Researcher: The target is a Bet v I/Major latex protein domain-containing protein from Pentapetalae.

Target sequence: MAYETKTQAKVSVGIQTLWKALSHDMRFIVPKAFSTHVRDIQLLEGDGGLHSILLFHLSDGASERYQKERIVEFDESSCSIGLEVTEGGKLDAGFSAYTTFFKLTAAAEAETVVDIRVVYQTDTGESLISTQKTTDPTLSFLNCLEAYLRNEV

Starting nanobody, numbered sequentially along the chain: QVQLAESGGGLVQAGGSLRLSCAASGRTDSIANMGWFRQAPGKERDFVAGIDWDDGKTYYADSVKGRFTITRDNYKNTLYLQMDSLKPEDTAVYYCKGLLFGPFPWDAYKVWGQGTLVTVSS

In silico complex, binder last:
């Protein structure tokens, strides 16, 4: 059975800057913005667009981990991107499927509204996961990314 | 990180009762869910019961509904499994499992305890 959670964030970064950070430049910006948690993001397959596979190399202070994500939605005209976990990460933590969708809408010159949708399934026999546990980490991600991008000139 | 330590396993007669404990230690503020799993010899590890750590909602496998009760003590960070009306088919190694969610999307972990053996004799 698939579940869906939605939320919205307002990010004080212009849509073009934020879109590049979440799409074309994600594998370069995210390791810099989250350097204590993300060591590197490697492009394993594809050109960085639809159907590309990204390998996140992670460190949590106690162990090295990784997760693979496939870009399952990529639309430049609507500034929409979807990222499905295909190995590791959430799939090691009670989820059998986990996909995050972002859609960006300009609110002002330096302000973007981000619609966030998480579609997930849990392993048979696992407890249901609180809806806040699927969207709150993504909101925290956007908040830290916002802070990083605002400090770049 | 979080470490889990189970206790309370042992030998019990069919129809009897047993209470398992799982003490969580370390950085326990990220616990999102905890649960019990069991593995009988030659079988895969199966879900028994789980509890949402924030709202206390509980979930049970059909095979244990009405006989087992999962509870928690958030002050002691301890998970319990009260097992009543035990049957020989409940014989297994019982494992405590924690799901931990940190502040960012990639901060999702699972941890297992070492397991505690429950033997139910005929």
């Amino acid at each position: 059975m698939a579940y869906e959670t939605k939320t919205q964030a307002k990010v004080s970064v212009g849509i073009q800057t934020l879109w590049k950070a979440l799409s074309h430049d994600m594998r370069f910006i995210v390791p810099k913005a989250f350097s204590t948690h993300v060591r590197d993001i490697q492009l394993l397959e594809g050109d960085g667009g639809l159907h590309s596979i990204l390998l996140f190399h992670l460190s949590d202070g106690a162990s090295e981990r990784y997760q693979k994500e496939r870009i399952v939605e990529f639309d430049e005209s609507s500034c929409s991107i979807g990222l499905e976990v295909t190995e590791g990460g959430k799939l090691d933590a009670g989820f059998s499927a986990y996909t995050t969708f972002f859609k960006l809408t300009a609110a002002a010159e330096a302000e973007t509204v981000v619609d966030i949708r998480v579609v997930y399934q849990t392993d048979t026999g696992e407890s249901l996961i609180s809806t806040q546990k699927t969207t709150d980490p993504t909101l925290s991600f956007l908040n830290c990314l916002e802070a990083y991008l605002r400090n770049e000139v | 990180q979080v470490q889990l330590a189970e206790s309370g396993g042992g030998l019990v007669q069919a129809g009897g009762s047993l209470r398992l404990s799982c003490a969580a230690s370390g950085r326990t503020d990220s616990i999102a869910n905890m649960g019990w799993f069991r593995q009988a010899p030659g079988k895969e590890r199966d879900f028994v019961a789980g509890i949402d750590w924030d709202d206390g909602k509980t979930y049970y496998a059909d095979s244990v509904k009405g006989r087992f009760t999962i509870t928690r003590d958030n002050y002691k960070n301890t998970l319990y499994l009260q097992m009543d009306s035990l049957k020989p088919e409940d014989t297994a190694v019982y494992y405590c499992k924690g799901l931990l969610f940190g502040p960012f999307p990639w901060d999702a972990y699972k941890v297992w305890g070492q397991g505690t053996l429950v033997t139910v004799s005929s």

Modeller: Every structure and outcome here is a computational prediction, and none is an assay measurement.

Researcher: What does M34L do in the nanobody's CDR1?

Modeller: It ranks about level with the starting design, which remains the baseline. Neither methionine nor leucine makes a stable contact with the target here.

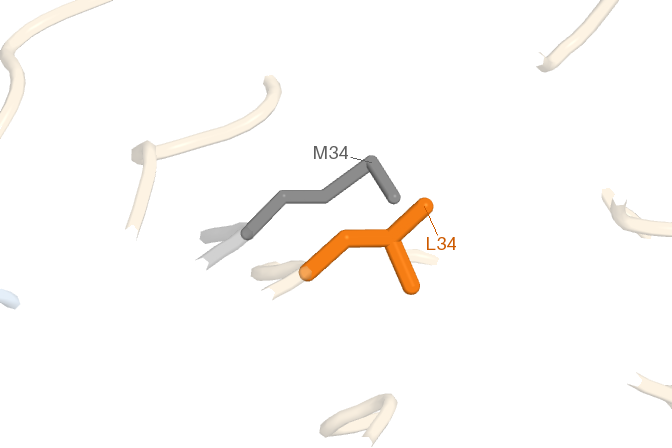
M34L, with the old side chain gray and the new one orange; target residues, blue in these close-ups, are too distant to appear. In every panel, a dashed line is a polar contact in that particular model; the text goes by what most predictions agree on, which may be fewer bonds.

Researcher: How about F104M+Y109L in CDR3?

Modeller: Computed binding goes down, and the pair is dropped. F104 nestles against target F34, H37, S140, F141 and C144, while Y109 only grazes target A93. Losing a ring from that largely aromatic patch may be the cause, but the candidate has no reliable pose and neither substitution is isolated.

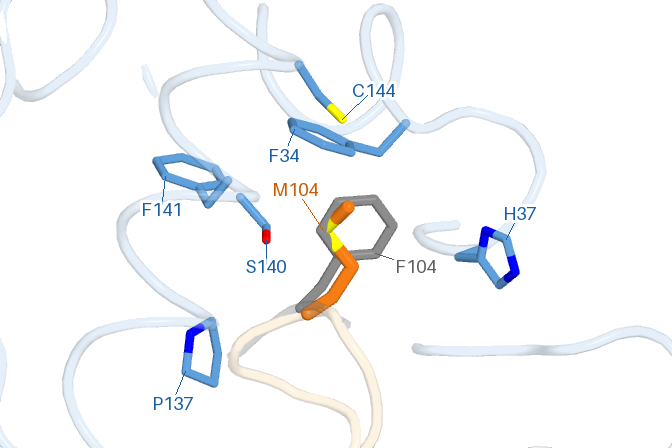
F104M with target F34, H37, P137, S140, F141 and C144.

Researcher: And D54E in CDR2?

Modeller: Predicted binding is essentially unchanged, so D54 stays. The aspartate forms a salt bridge with target K133, whereas the longer glutamate just brushes target Q132. That bridge appears dispensable.

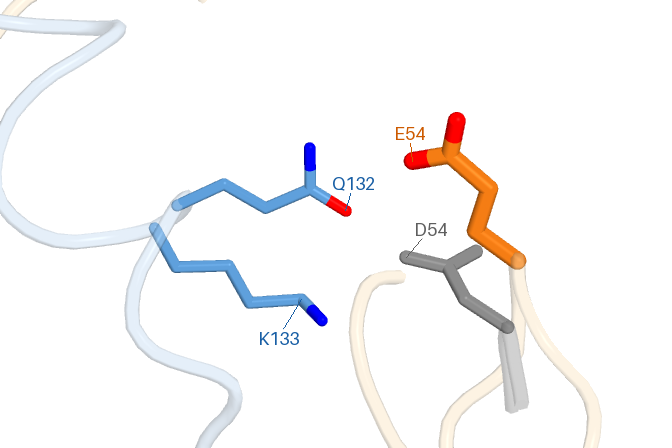
D54E with target Q132 and K133.

Researcher: What happens with Y59H+P105S?

Modeller: This candidate underperforms in silico and is set aside. Y59 in CDR2 rests on target S127. P105 in CDR3 lies against target P137 and F141, and its backbone hydrogen-bonds to target K90. Serine could loosen the loop and give up nonpolar contact, but the new pose is uncertain and Y59H may also contribute.

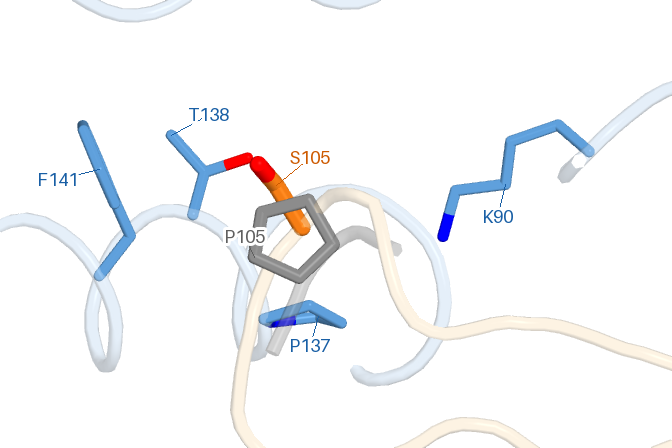
P105S with target K90, P137, T138 and F141.

Researcher: What about D107S+Y109W in CDR3?

Modeller: The ranking hardly moves, and the baseline stands. Position 107 goes from skimming target H37 and R65 to skimming D60 and R65. The tryptophan keeps tyrosine's faint contact with target A93 and also reaches D60 and R65, though only lightly.

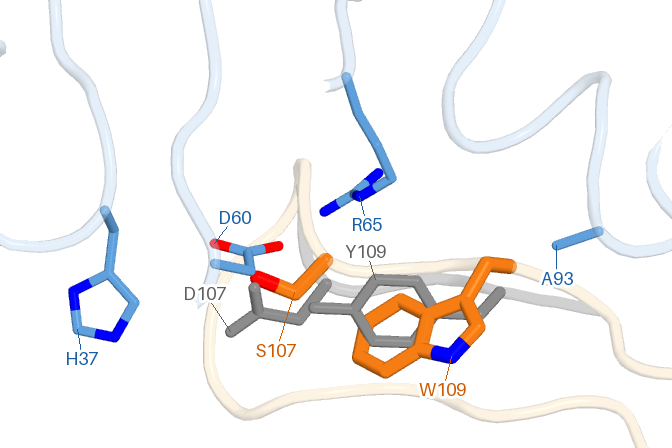
D107S+Y109W with target H37, D60, R65 and A93.

Researcher: How does P103K in CDR3 fare?

Modeller: It is predicted to boost binding and becomes the baseline. Proline only grazes target P137 and S140, while lysine settles against S140 on a helix. Its longer reach or freer backbone may help; no salt bridge appears.

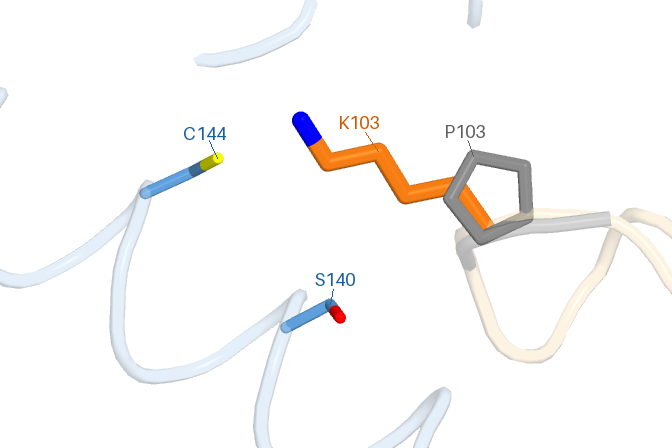
P103K with target S140 and C144.

Researcher: What comes of N33S+F101I?

Modeller: Computed binding goes up sharply, and both substitutions join the baseline. In CDR1, position 33 trades a light touch on target L128 for one on I129. In CDR3, F101 lies against target F95 and I129, whereas isoleucine lies against F95 and K133. Nanobody D54 also gains packing and a hydrogen bond with target S130, and nanobody L99 meets target G94. Smaller side chains may let the loops seat more closely, though neither substitution can be credited alone.

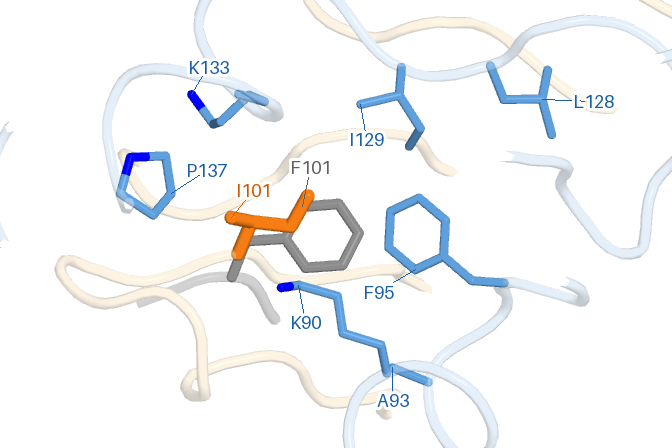
F101I with target K90, A93, F95, L128, I129, K133 and P137.

Researcher: And W106E in CDR3?

Modeller: It ranks far lower, so W106 stays. The tryptophan sits among target F34, H37, V38, L58 and F141. Glutamate yields no trustworthy pose, but a smaller, charged side chain would plausibly leave this mostly hydrophobic pocket underfilled and be costly to bury.

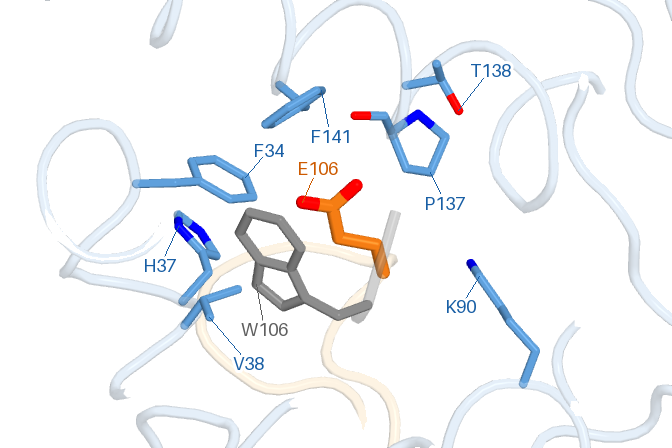
W106E with target F34, H37, V38, K90, P137, T138 and F141.

Researcher: What does G102F do in the same loop?

Modeller: It is predicted to diminish binding greatly and is not kept. Both residues merely brush target P137, and nanobody L99 loses its contact with target G94. Those contacts hardly explain so large a drop. The loop may need a backbone shape that glycine adopts more easily.

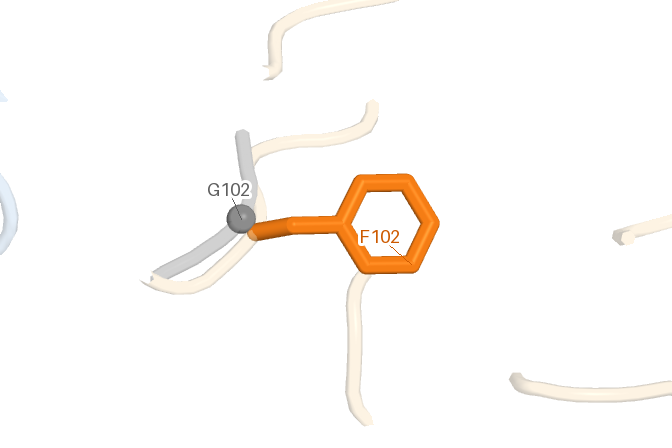
G102F, with no target residue near enough to be drawn.

Researcher: How about Y109R?

Modeller: Computed binding holds about steady, leaving the baseline as it is. Nanobody Y109 now rests against target R65 and hydrogen-bonds to it. Arginine instead forms a salt bridge with target D60 but brings positive charge close to R65, so attraction and repulsion may cancel. Nanobody L99 also loses contact with target G94.

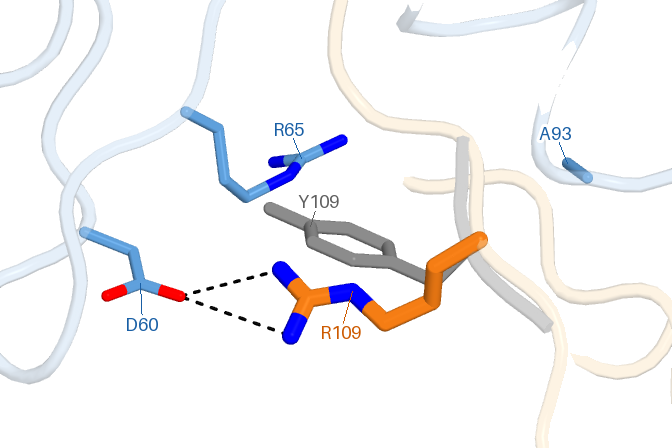
Y109R with target D60, R65 and A93.

Researcher: What happens with A32I in CDR1?

Modeller: It underperforms badly in silico, and alanine is retained. A32 fits against target I129 and K133, but isoleucine keeps only K133. Nanobody D54 stops packing against target S130, although nanobody I101 picks up target P137. The branched side chain probably crowds a tight spot, disturbing the fit against the target's I129 and S130 loop.

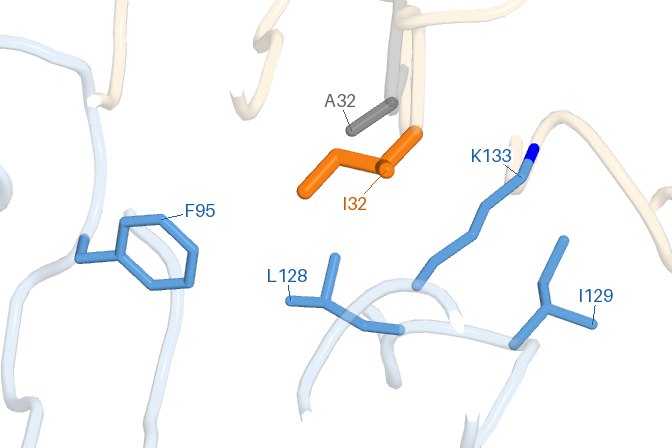
A32I with target F95, L128, I129 and K133.

Researcher: And D52N in CDR2?

Modeller: This candidate ranks higher and takes over as the baseline. Aspartate rests on target L128 alone; asparagine adds I129 and a hydrogen bond to S130. A neutral amide can donate hydrogen bonds and probably sits more comfortably than a charge beside these nonpolar residues. Nanobody L99 loses target G94 here too, so that contact seems inessential.

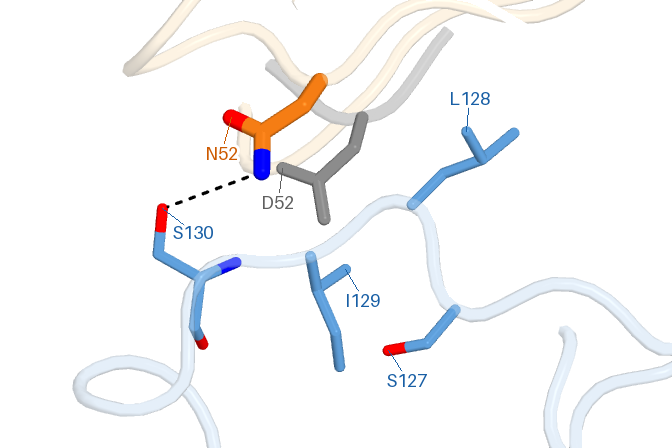
D52N with target S127, L128, I129 and S130.

Researcher: What does A108V do in CDR3?

Modeller: It performs about as well as the baseline in silico and is not adopted. Valine keeps alanine's contact with target K90 and adds target F95, while nanobody I101 loses F95. Nanobody W106 reaches target V30, and nanobody K97 and K110 hydrogen-bond to the backbone of target A93 and D92, respectively. The added contacts bring no clear net gain.

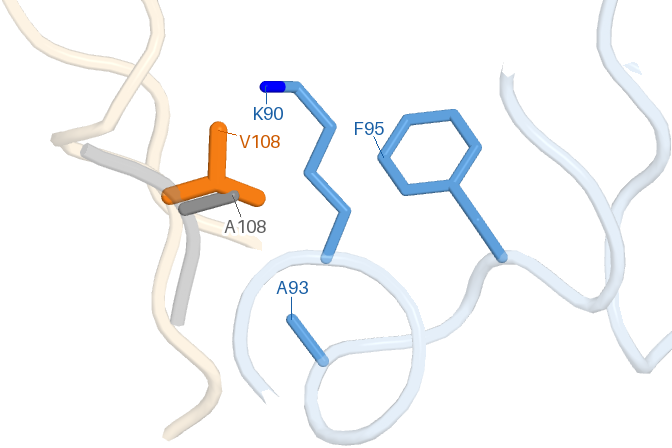
A108V with target K90, A93 and F95.

Researcher: How does Y109S fare?

Modeller: There is little change in predicted binding, and Y109 remains. Serine gives up the hydrogen bond and packing with target R65 and only skims target A93. This suggests the tyrosine's contacts contribute little overall.

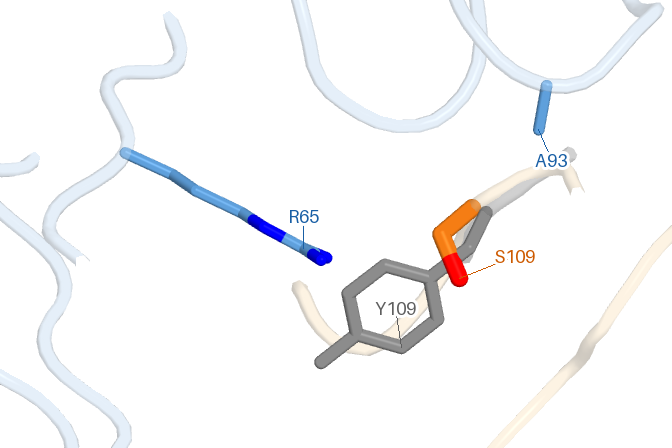
Y109S with target R65 and A93.

Researcher: What about K103P, restoring the original residue?

Modeller: Computed binding goes down, so lysine stays. In this baseline, both residues make only glancing contact with target D136, P137 and S140, which leaves the difference unexplained. Lysine wins both comparisons, perhaps because proline constrains the loop unfavorably.

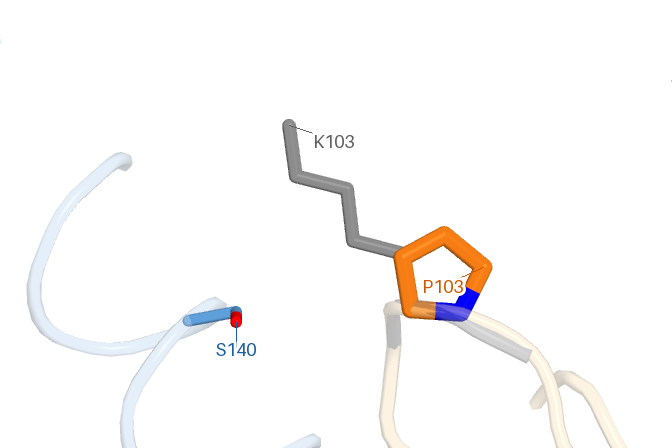
K103P with target S140.

Researcher: And S30I in CDR1?

Modeller: It ranks much the same and is not carried forward. Neither residue stays in contact with the target, so the extra hydrophobic surface apparently finds no partner.

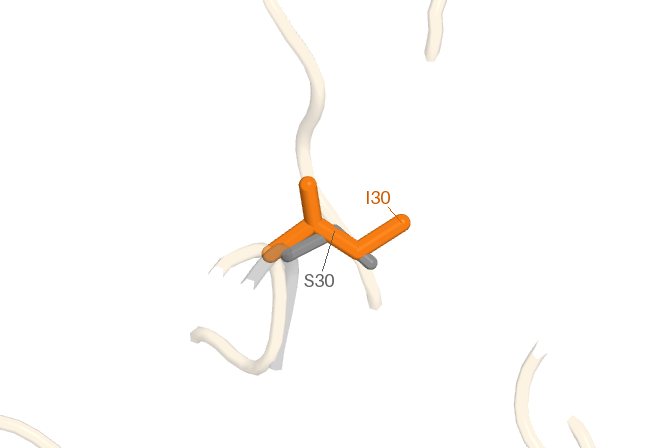
S30I, with no target residue close enough to be shown.

Researcher: Which design comes out best overall?

Modeller: The one carrying N33S+D52N+F101I+P103K. It ranks far higher than the starting design, and its interface is predicted with confidence.

Final sequence: QVQLAESGGGLVQAGGSLRLSCAASGRTDSIASMGWFRQAPGKERDFVAGINWDDGKTYYADSVKGRFTITRDNYKNTLYLQMDSLKPEDTAVYYCKGLLIGKFPWDAYKVWGQGTLVTVSS

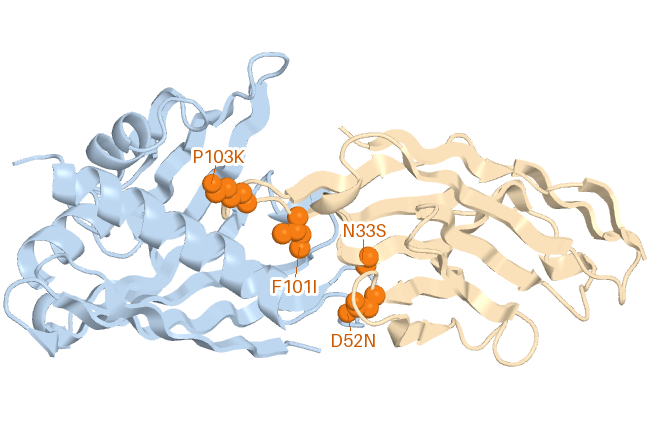
The final complex, with the target pale blue, the nanobody pale orange and the side chains that differ from the start as orange spheres.

Researcher: What does this target want from a binder?

Modeller: The predictions favor a hydrophobic CDR3 tip, with W106 in the pocket lined by target F34, H37, V38, L58 and F141, and F104 and P105 against the helix bearing target F141. Of those three, only W106 is changed on its own. Nearby, they favor glycine at 102, lysine over proline at 103, and I101 against target F95 and K133, a gain shared with S33.

Along the target loop from L128 to S130, they favor compact side chains: a small A32, a neutral N52 hydrogen-bonding to target S130, and D54 doing likewise. Nanobody positions 30, 34, 108 and 109 tolerate their single substitutions without a clear gain. The predictions argue against an acidic residue at 106, bulk at 32 or 102, and assuming that an extra contact or salt bridge will improve a design.